Client: What is the target, and where is the site?

Consultant: It is a YrbI-family 3-deoxy-D-manno-octulosonate 8-phosphate phosphatase from Veillonellaceae. The site spans a strand, parts of two helices and nearby loops.

Client: Here is the target sequence: MMVPLTALRAVALDVDGVLTDGTLYYGARGEIMKAFSARDGMGISLARLGGLQPVIITGRTSTMVAKRAADLKIKYVFQGKENKWQTARDVCRTLQIDIQELAYMGDDWNDLQVLRNCGFSGAPADACQEVRQAVQWVSSYKGGQGAVREWIEYILRAQGKWQDVVSAYDTSVSEICQ

And here is the starting minibinder, 69 residues long: QITVDEAYIILNELVAAVLDDGDEDALDGIVSVYEELKDDEGDNPAFRASVINAYEVASGDDDAADLFQ

Structure prediction before any mutation:
């Protein structure tokens, strides 16, 4: 049974291929940078203002993800988590929410089990075919190019929170990060 | 005393410091964040899970949960 979008309490995001375009920039000692979208950063700040808890779940460990999360004031960051489904269930238990209250955006095969079972599943435009076919919502934008921003705005509008978020932004400008 | 919301952000900054530089003071800082707030937030599962993951990511130790009881 589809859960109404008003029941969502958290928005969980993969990093590579969702917050980024999936490109791994390697130097001789490993990955040297990630390119994040400022549009997605604003989207995540709007989620916080609208009462949706942003969550990062990534199988990789990256200082760049830790720094980006700190910049965006993302409280719940789980790196080094290769089993996304187990981690999503663990996150829901620790946040004391039902899996049906979790929105999740993913882009590839390792996200499928979460995408099939969460309350609202999304994918960027360039997610693999199996993911795009499995999710409830596909962005017009590619990963790292505003897909997360569009998805969060869609949820906030569906919850009827958009005007409240706009008003909260006007009074909280110094706390908004991109 | 920091707020719990500030603590989550500080945890991410400390993780980054350890991963960038091997900063042992930042790793100890993760434990200190927990110790500072545990009387108020020690029974909060989200806070405990975040501290445990931060420490495990920063240290490379998969078995850190006992440090945060």
């Amino acid at each position: 049974m589809m859960v109404p979008l008003t029941a969502l309490r958290a928005v969980a995001l993969d990093v590579d291929g969702v917050l980024t375009d999936g490109t791994l920039y390697y130097g001789a000692r490993g990955e040297i940078m990630k390119a994040f979208s400022a549009r997605d950063g604003m989207g995540i700040s709007l989620a916080r203002l609208g009462g949706l808890q942003p969550v990062i779940i990534t199988g990789r460990t990256s200082t760049m993800v830790a720094k980006r999360a700190a910049d965006l004031k993302i409280k719940y960051v789980f790196q080094g988590k290769e089993n996304k489904w187990q981690t999503a269930r663990d996150v829901c238990r620790t946040l004391q929410i039902d899996i049906q209250e979790l929105a999740y955006m993913g882009d590839d095969w390792n996200d499928l089990q979460v995408l099939r079972n969460c309350g609202f599943s999304g994918a960027p435009a360039d997610a693999c075919q199996e993911v795009r076919q499995a999710v409830q919502w596909v962005s017009s934008y590619k990963g790292g190019q505003g897909a997360v921003r569009e998805w969060i705005e869609y949820i906030l509008r569906a919850q009827g929170k958009w005007q409240d978020v706009v008003s909260a932004y006007d009074t909280s400008v110094s706390e908004i990060c991109q | 005393q920091i707020t719990v919301d500030e603590a989550y952000i500080i945890l991410n900054e400390l993780v980054a410091a350890v991963l960038d530089d091997g900063d042992e003071d930042a790793l100890d800082g993760i434990v200190s964040v927990y110790e500072e707030l545990k009387d108020d937030e020690g029974d909060n599962p989200a806070f405990r899970a975040s501290v445990i993951n931060a420490y495990e990511v920063a240290s490379g130790d998969d078995d850190a949960a006992d440090l945060f009881q």

Consultant: All structures and binding changes here are computed predictions, not observations. The binder meets the site with its first and third helices. Each mutant is compared with the parent, the best design so far.

Client: True or false: the binder change Tyr8Trp alters binding very little.

Consultant: False; predicted binding deteriorates sharply. Tyr8, in the first helix, rests against the target's Lys75 and Tyr76. With tryptophan, no reliable complex emerges, perhaps because the double ring is too bulky.

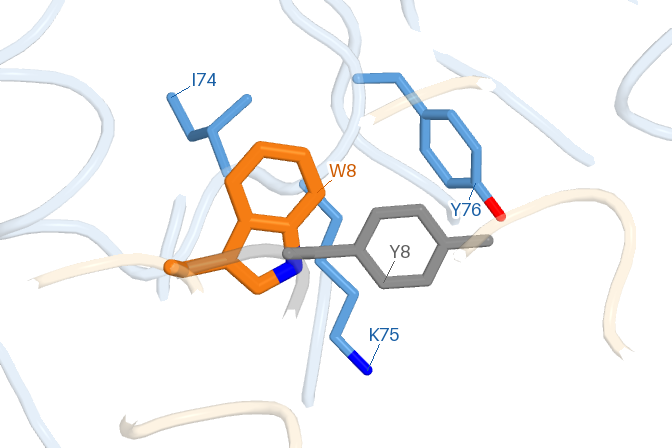
Tyr8Trp beside target Ile74, Lys75 and Tyr76, with the old side chain gray, the new one orange and target residues blue. Only one of the repeated predictions is pictured each time, with dashes for its possible hydrogen bonds; the description keeps to bonds found in a majority of the models.

Client: If we make Ile9Glu, Ala16Thr, Pro45Gln and Asn53Asp together, do we lose affinity?

Consultant: Yes, predicted affinity falls steeply. In the parent, Ile9 touches target Ala70 and Lys73, Ala16 meets Thr63 and Lys67, Pro45 touches Thr94, and Asn53 hydrogen-bonds to the Gln79 backbone. The mutant has no dependable placement, and no single change can be blamed.

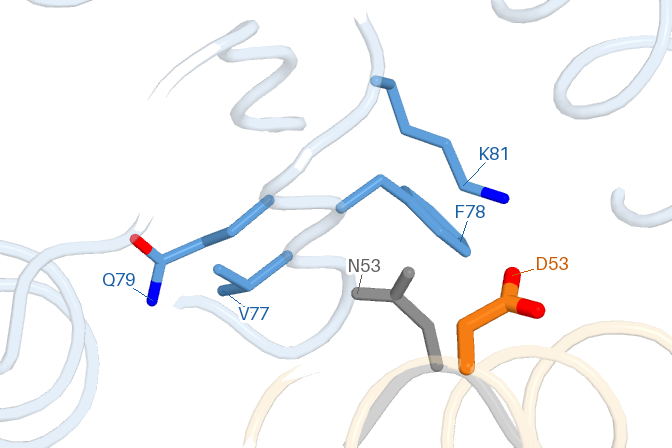
Asn53Asp, overlaid on the parent's pose, near target Phe78 and Gln79.

Client: How would Val57Ile change engagement with the target?

Consultant: It weakens modelled engagement. Val57, in the third helix, sits against target Thr61 and Gln79. Isoleucine leaves the docking uncertain, suggesting little room for an extra carbon.

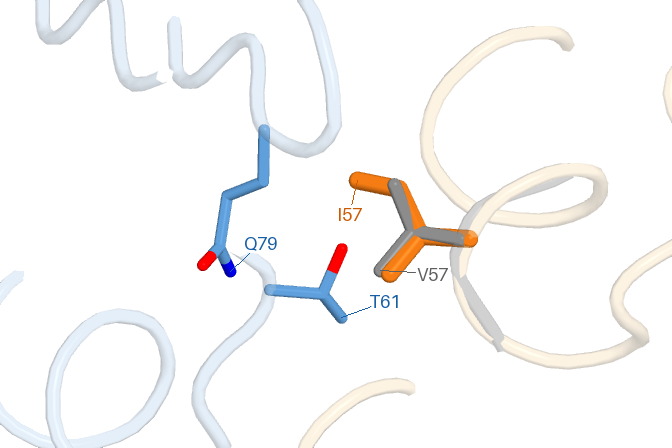
Val57Ile with target Thr61 and Gln79.

Client: Sort Ala16Asn: stronger binder, weaker binder, or no change.

Consultant: Much weaker, by prediction. Ala16 lies against target Lys67 while its backbone hydrogen-bonds to Thr63. Asparagine yields no convincing complex; so close an approach probably needs a small side chain.

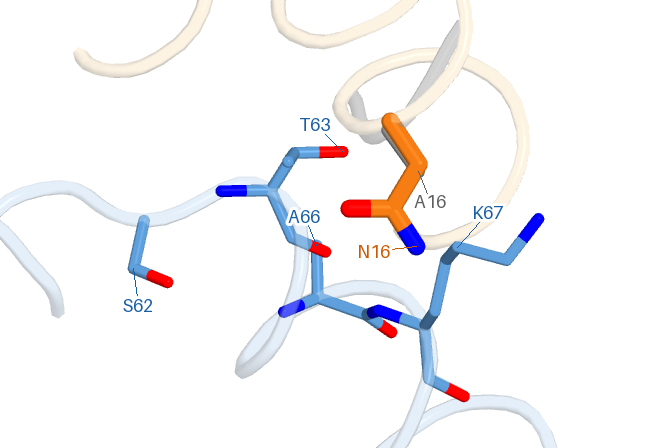
Ala16Asn, superimposed on the parent's pose, near target Thr63 and Lys67.

Client: True or false: combining Tyr8Gly, Asn12Leu, Ala46Thr and Asn53Trp makes little difference.

Consultant: False; computed binding deteriorates badly. The parent's Tyr8 and Ala46 both touch target Tyr76, while Asn12 and Asn53 hydrogen-bond to the backbone of Ile74 and Gln79, respectively. The mutant finds no trustworthy position. Glycine can destabilize a helix and both amides are gone, but these effects cannot be separated.

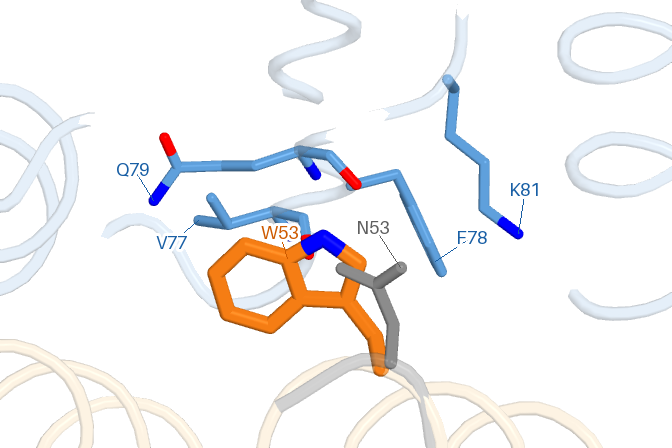
Asn53Trp, laid over the parent's pose, near target Phe78 and Gln79.

Client: Does Ala49Leu cost us affinity?

Consultant: No, we are predicted to gain it. Ala49, in the third helix, only grazes target Phe78 and Thr94. Leucine settles against both and reaches Asp90, while binder Ala46 picks up Thr94. The larger nonpolar side chain seems to fill a gap. This mutant becomes the parent.

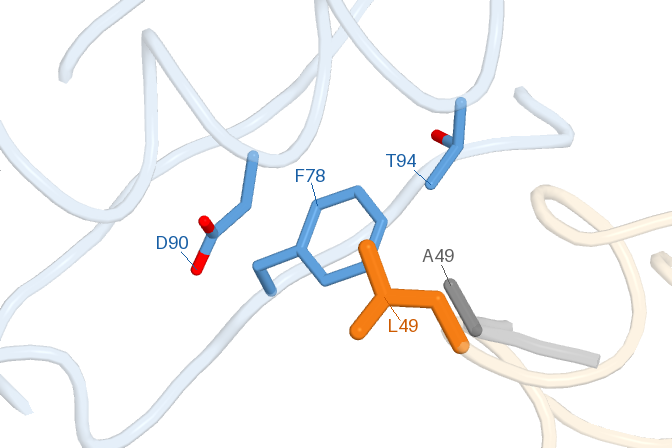
Ala49Leu among target Phe78, Asp90 and Thr94.

Client: What would Asp20Trp do to engagement?

Consultant: It greatly weakens predicted engagement. The parent's Asp20 hydrogen-bonds to target Thr63 and forms a salt bridge with Lys67. Tryptophan gives no credible complex, plausibly because it replaces a well-paired negative charge with bulk.

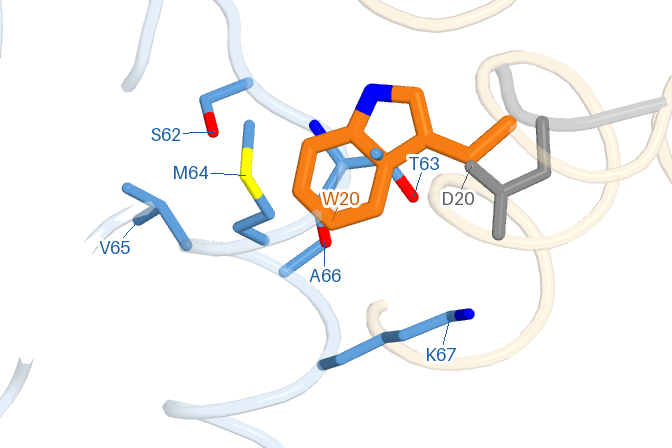
Asp20Trp, overlaid on the parent's pose, near target Thr63 and Lys67.

Client: Is Ala46Gln stronger, weaker or unchanged?

Consultant: Far weaker in the model. Ala46 nestles against target Thr94. With glutamine the binding arrangement becomes uncertain, so this spot may be too tight for a long polar side chain.

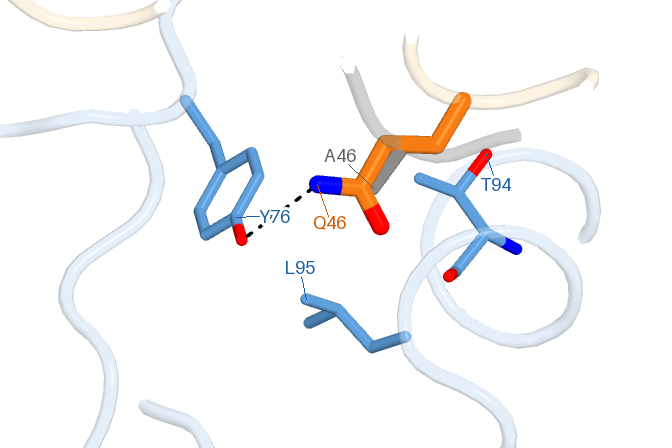
Ala46Gln beside target Tyr76, Thr94 and Leu95.

Client: True or false: Asn12Phe hardly affects binding.

Consultant: False; expected binding deteriorates severely. Asn12 touches target Ala70 and Val77 and hydrogen-bonds to the Ile74 backbone. Phenylalanine leaves no well-defined complex. A rigid ring with no polar group presumably fits poorly between the target's helix and strand.

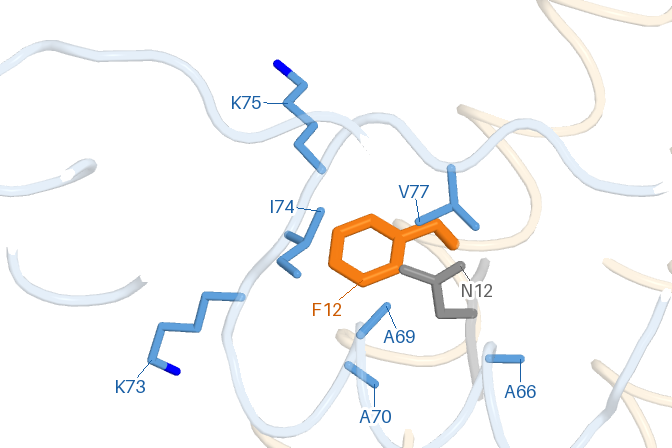
Asn12Phe near target Ala70, Ile74 and Val77.

Client: If we make Ser50Asn, do we lose affinity?

Consultant: Yes, computed affinity drops a long way. Ser50, in the third helix, merely brushes target Lys75, Tyr76 and Phe78, yet asparagine gives no reliable docking. Those faint contacts don't explain the loss, though crowding is possible.

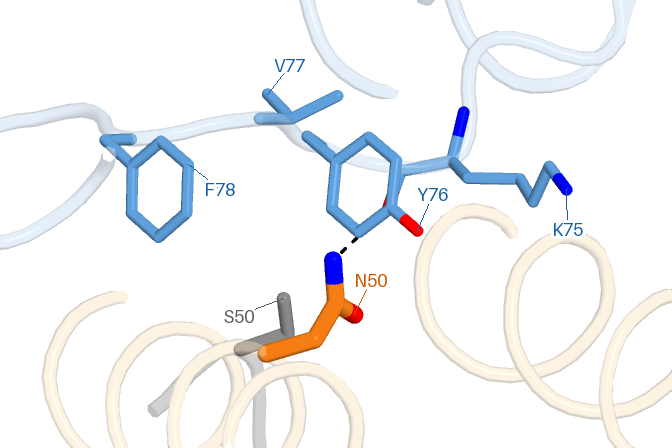
Ser50Asn facing target Lys75, Tyr76 and Phe78.

Client: How would Asn12Gln change engagement?

Consultant: It greatly strengthens predicted engagement. Glutamine keeps target Val77, trades Ala70 for Ala66 and gives up the hydrogen bond to Ile74. Binder Leu49 gains Val91, while Ala16 loses its backbone bond to Thr63. The longer amide may let the helices seat better, although the contacts don't fully account for so large a gain. This is the new parent, carrying Gln12 and Leu49.

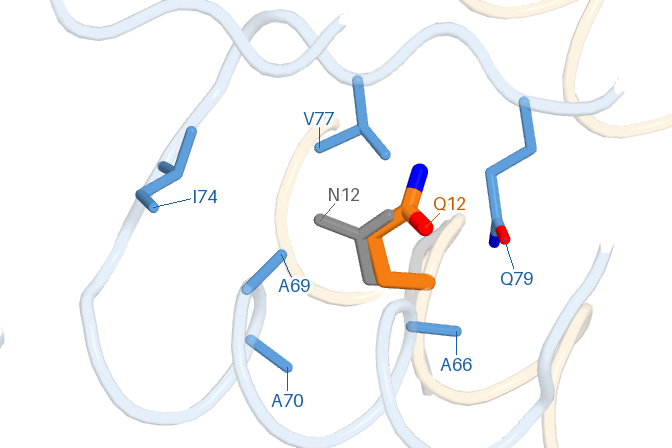
Asn12Gln among target Ala66, Ala70, Ile74 and Val77.

Client: Sort Tyr8Leu, Glu13Leu, Asp28Gln and Glu35Arg, made together: stronger, weaker or no change?

Consultant: A stronger binder, as predicted by the model. Leu8 keeps tyrosine's contacts with target Lys75 and Tyr76, and Leu13 rests on Ala70, which glutamate scarcely reached. Positions 28 and 35, in the second helix, make no lasting target contact before or after. Binder Asp5 and Ile9 also close in on Lys75, and Ala46 on Tyr76. Better nonpolar contact is a plausible cause, but no change earns the credit alone. All four pass into the parent.

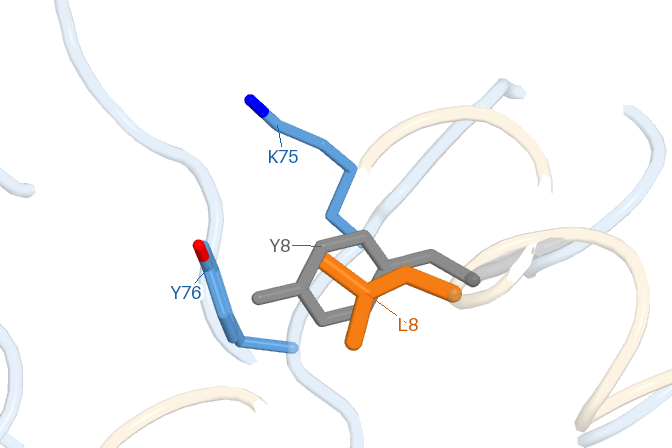
Tyr8Leu against target Lys75 and Tyr76.

Client: True or false: Asn53Gln leaves binding about the same.

Consultant: False; modelled binding deteriorates greatly. Like asparagine, glutamine touches target Phe78 and hydrogen-bonds to the Gln79 backbone. But binder Val15 loses Ala66, Pro45 loses Thr94, and Leu49 loses Phe78. Keeping that bond with a longer side chain may shift the whole binder.

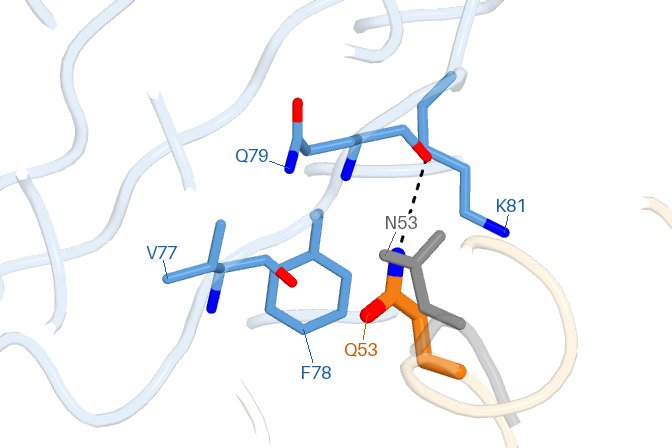
Asn53Gln beside target Phe78 and Gln79.

Client: Would we lose affinity with Ala46Glu?

Consultant: Yes, predicted affinity falls heavily. Glutamate retains alanine's contacts with target Tyr76 and Thr94, adds a hydrogen bond to Tyr76 and reaches Leu95. However, binder Leu49 loses Asp90 and Val91. As with glutamine here, extra length seems the likely problem, spoiling a neighbor's fit.

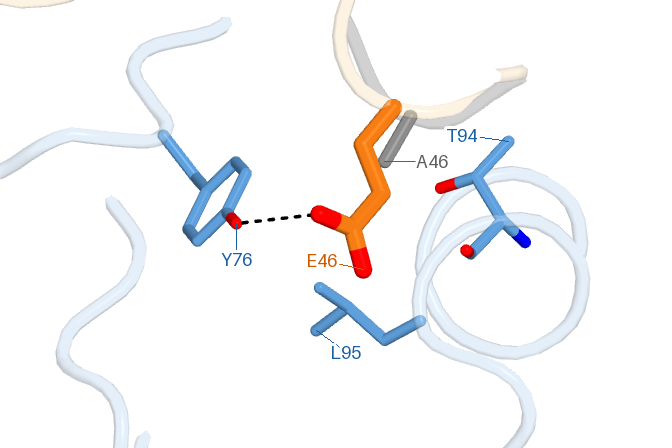
Ala46Glu with target Tyr76, Thr94 and Leu95.

Client: How does Pro45Asp affect engagement?

Consultant: It weakens computed engagement. Both side chains touch target Thr94, and binder Asp43 even gains a hydrogen bond to Gln96. The contacts don't explain the decline; proline's rigidity may help shape this part of the third helix.

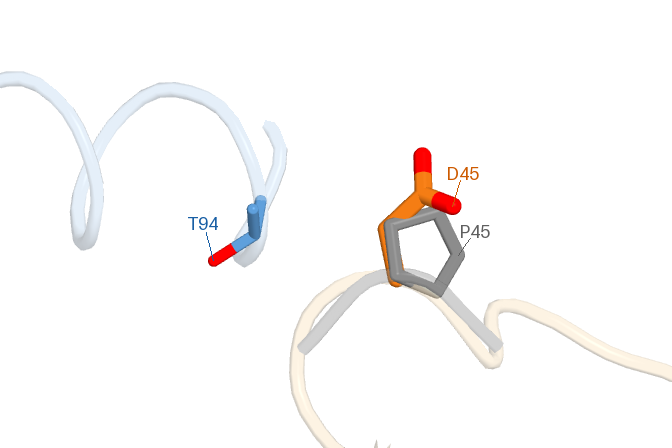
Pro45Asp next to target Thr94.

Client: Which bin for Ile9Trp: stronger, weaker or no change?

Consultant: Weaker, according to the prediction. Ile9 touches target Ala70, Lys73 and Lys75. Tryptophan keeps both lysines and hydrogen-bonds to the Lys73 backbone, but loses Ala70. The new bond apparently cannot make up for isoleucine's compact fit.

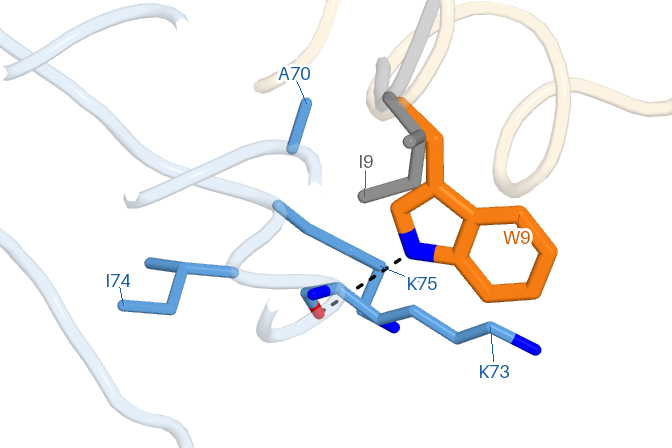
Ile9Trp near target Ala70, Lys73 and Lys75.

Client: True or false: Gln12Leu changes binding very little.

Consultant: False; predicted binding deteriorates sharply. Leucine keeps glutamine's contacts with target Ala66 and Val77 and adds Ala69 and Ala70. Farther along the helix, though, binder Val15 loses Ala66 and Leu19 loses Thr61. Taken with phenylalanine's result, this suggests that position 12 suits a slender polar side chain better than a bulky hydrophobe.

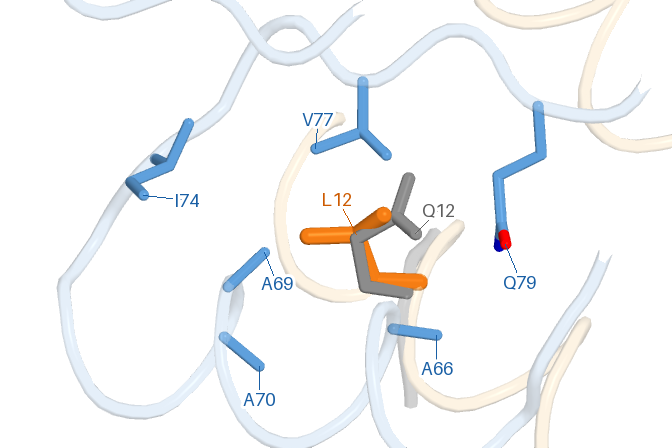
Gln12Leu among target Ala66, Ala69, Ala70 and Val77.

Client: Which design comes out best overall?

Consultant: The one carrying Tyr8Leu, Asn12Gln, Glu13Leu, Asp28Gln, Glu35Arg and Ala49Leu. It is predicted to bind far better than the starting design, with a confidently modelled interface.

Its sequence is: QITVDEALIILQLLVAAVLDDGDEDALQGIVSVYRELKDDEGDNPAFRLSVINAYEVASGDDDAADLFQ

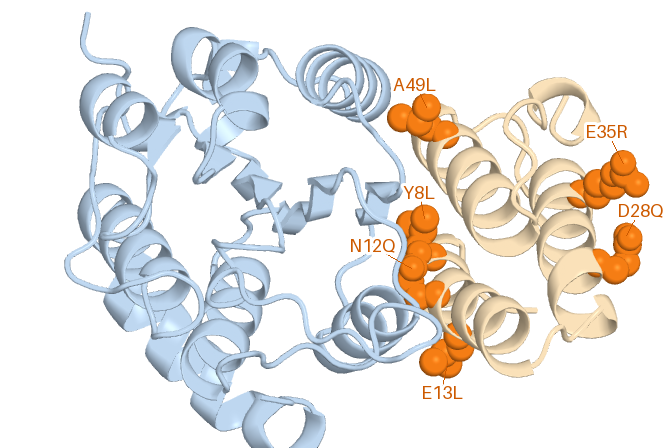
The final complex, with the target pale blue, the binder pale orange and side chains that differ from the start as orange spheres.

Client: So what does this target want from a binder?

Consultant: The predictions favor two closely seated helices. On the binder's first helix, they favor glutamine at 12 against target Ala66 and Val77, a small residue at 16, and an acid at 20 for Thr63 and Lys67. Medium-sized nonpolar residues suit 8, 9 and 13, covering Ala70, Lys73, Lys75 and Tyr76, although the two leucines are supported only as part of a group. Asp5 pairs with Lys75, and Val15 and Leu19 rest on the target's Ala66, Thr61 and Thr63, but those positions are never varied.

On the third helix, the predictions favor leucine at 49, reaching target Phe78, Asp90, Val91 and Thr94. Around it they prefer proline at 45, alanine at 46, serine at 50, valine at 57, and the short amide of Asn53 for the Gln79 backbone.

They argue against tryptophan at 8, 9 or 20, leucine or phenylalanine at 12, aspartate at 45, and longer side chains at 16, 46, 50, 53 or 57. An added hydrogen bond or contact is not expected to help when it unseats the rest of the interface.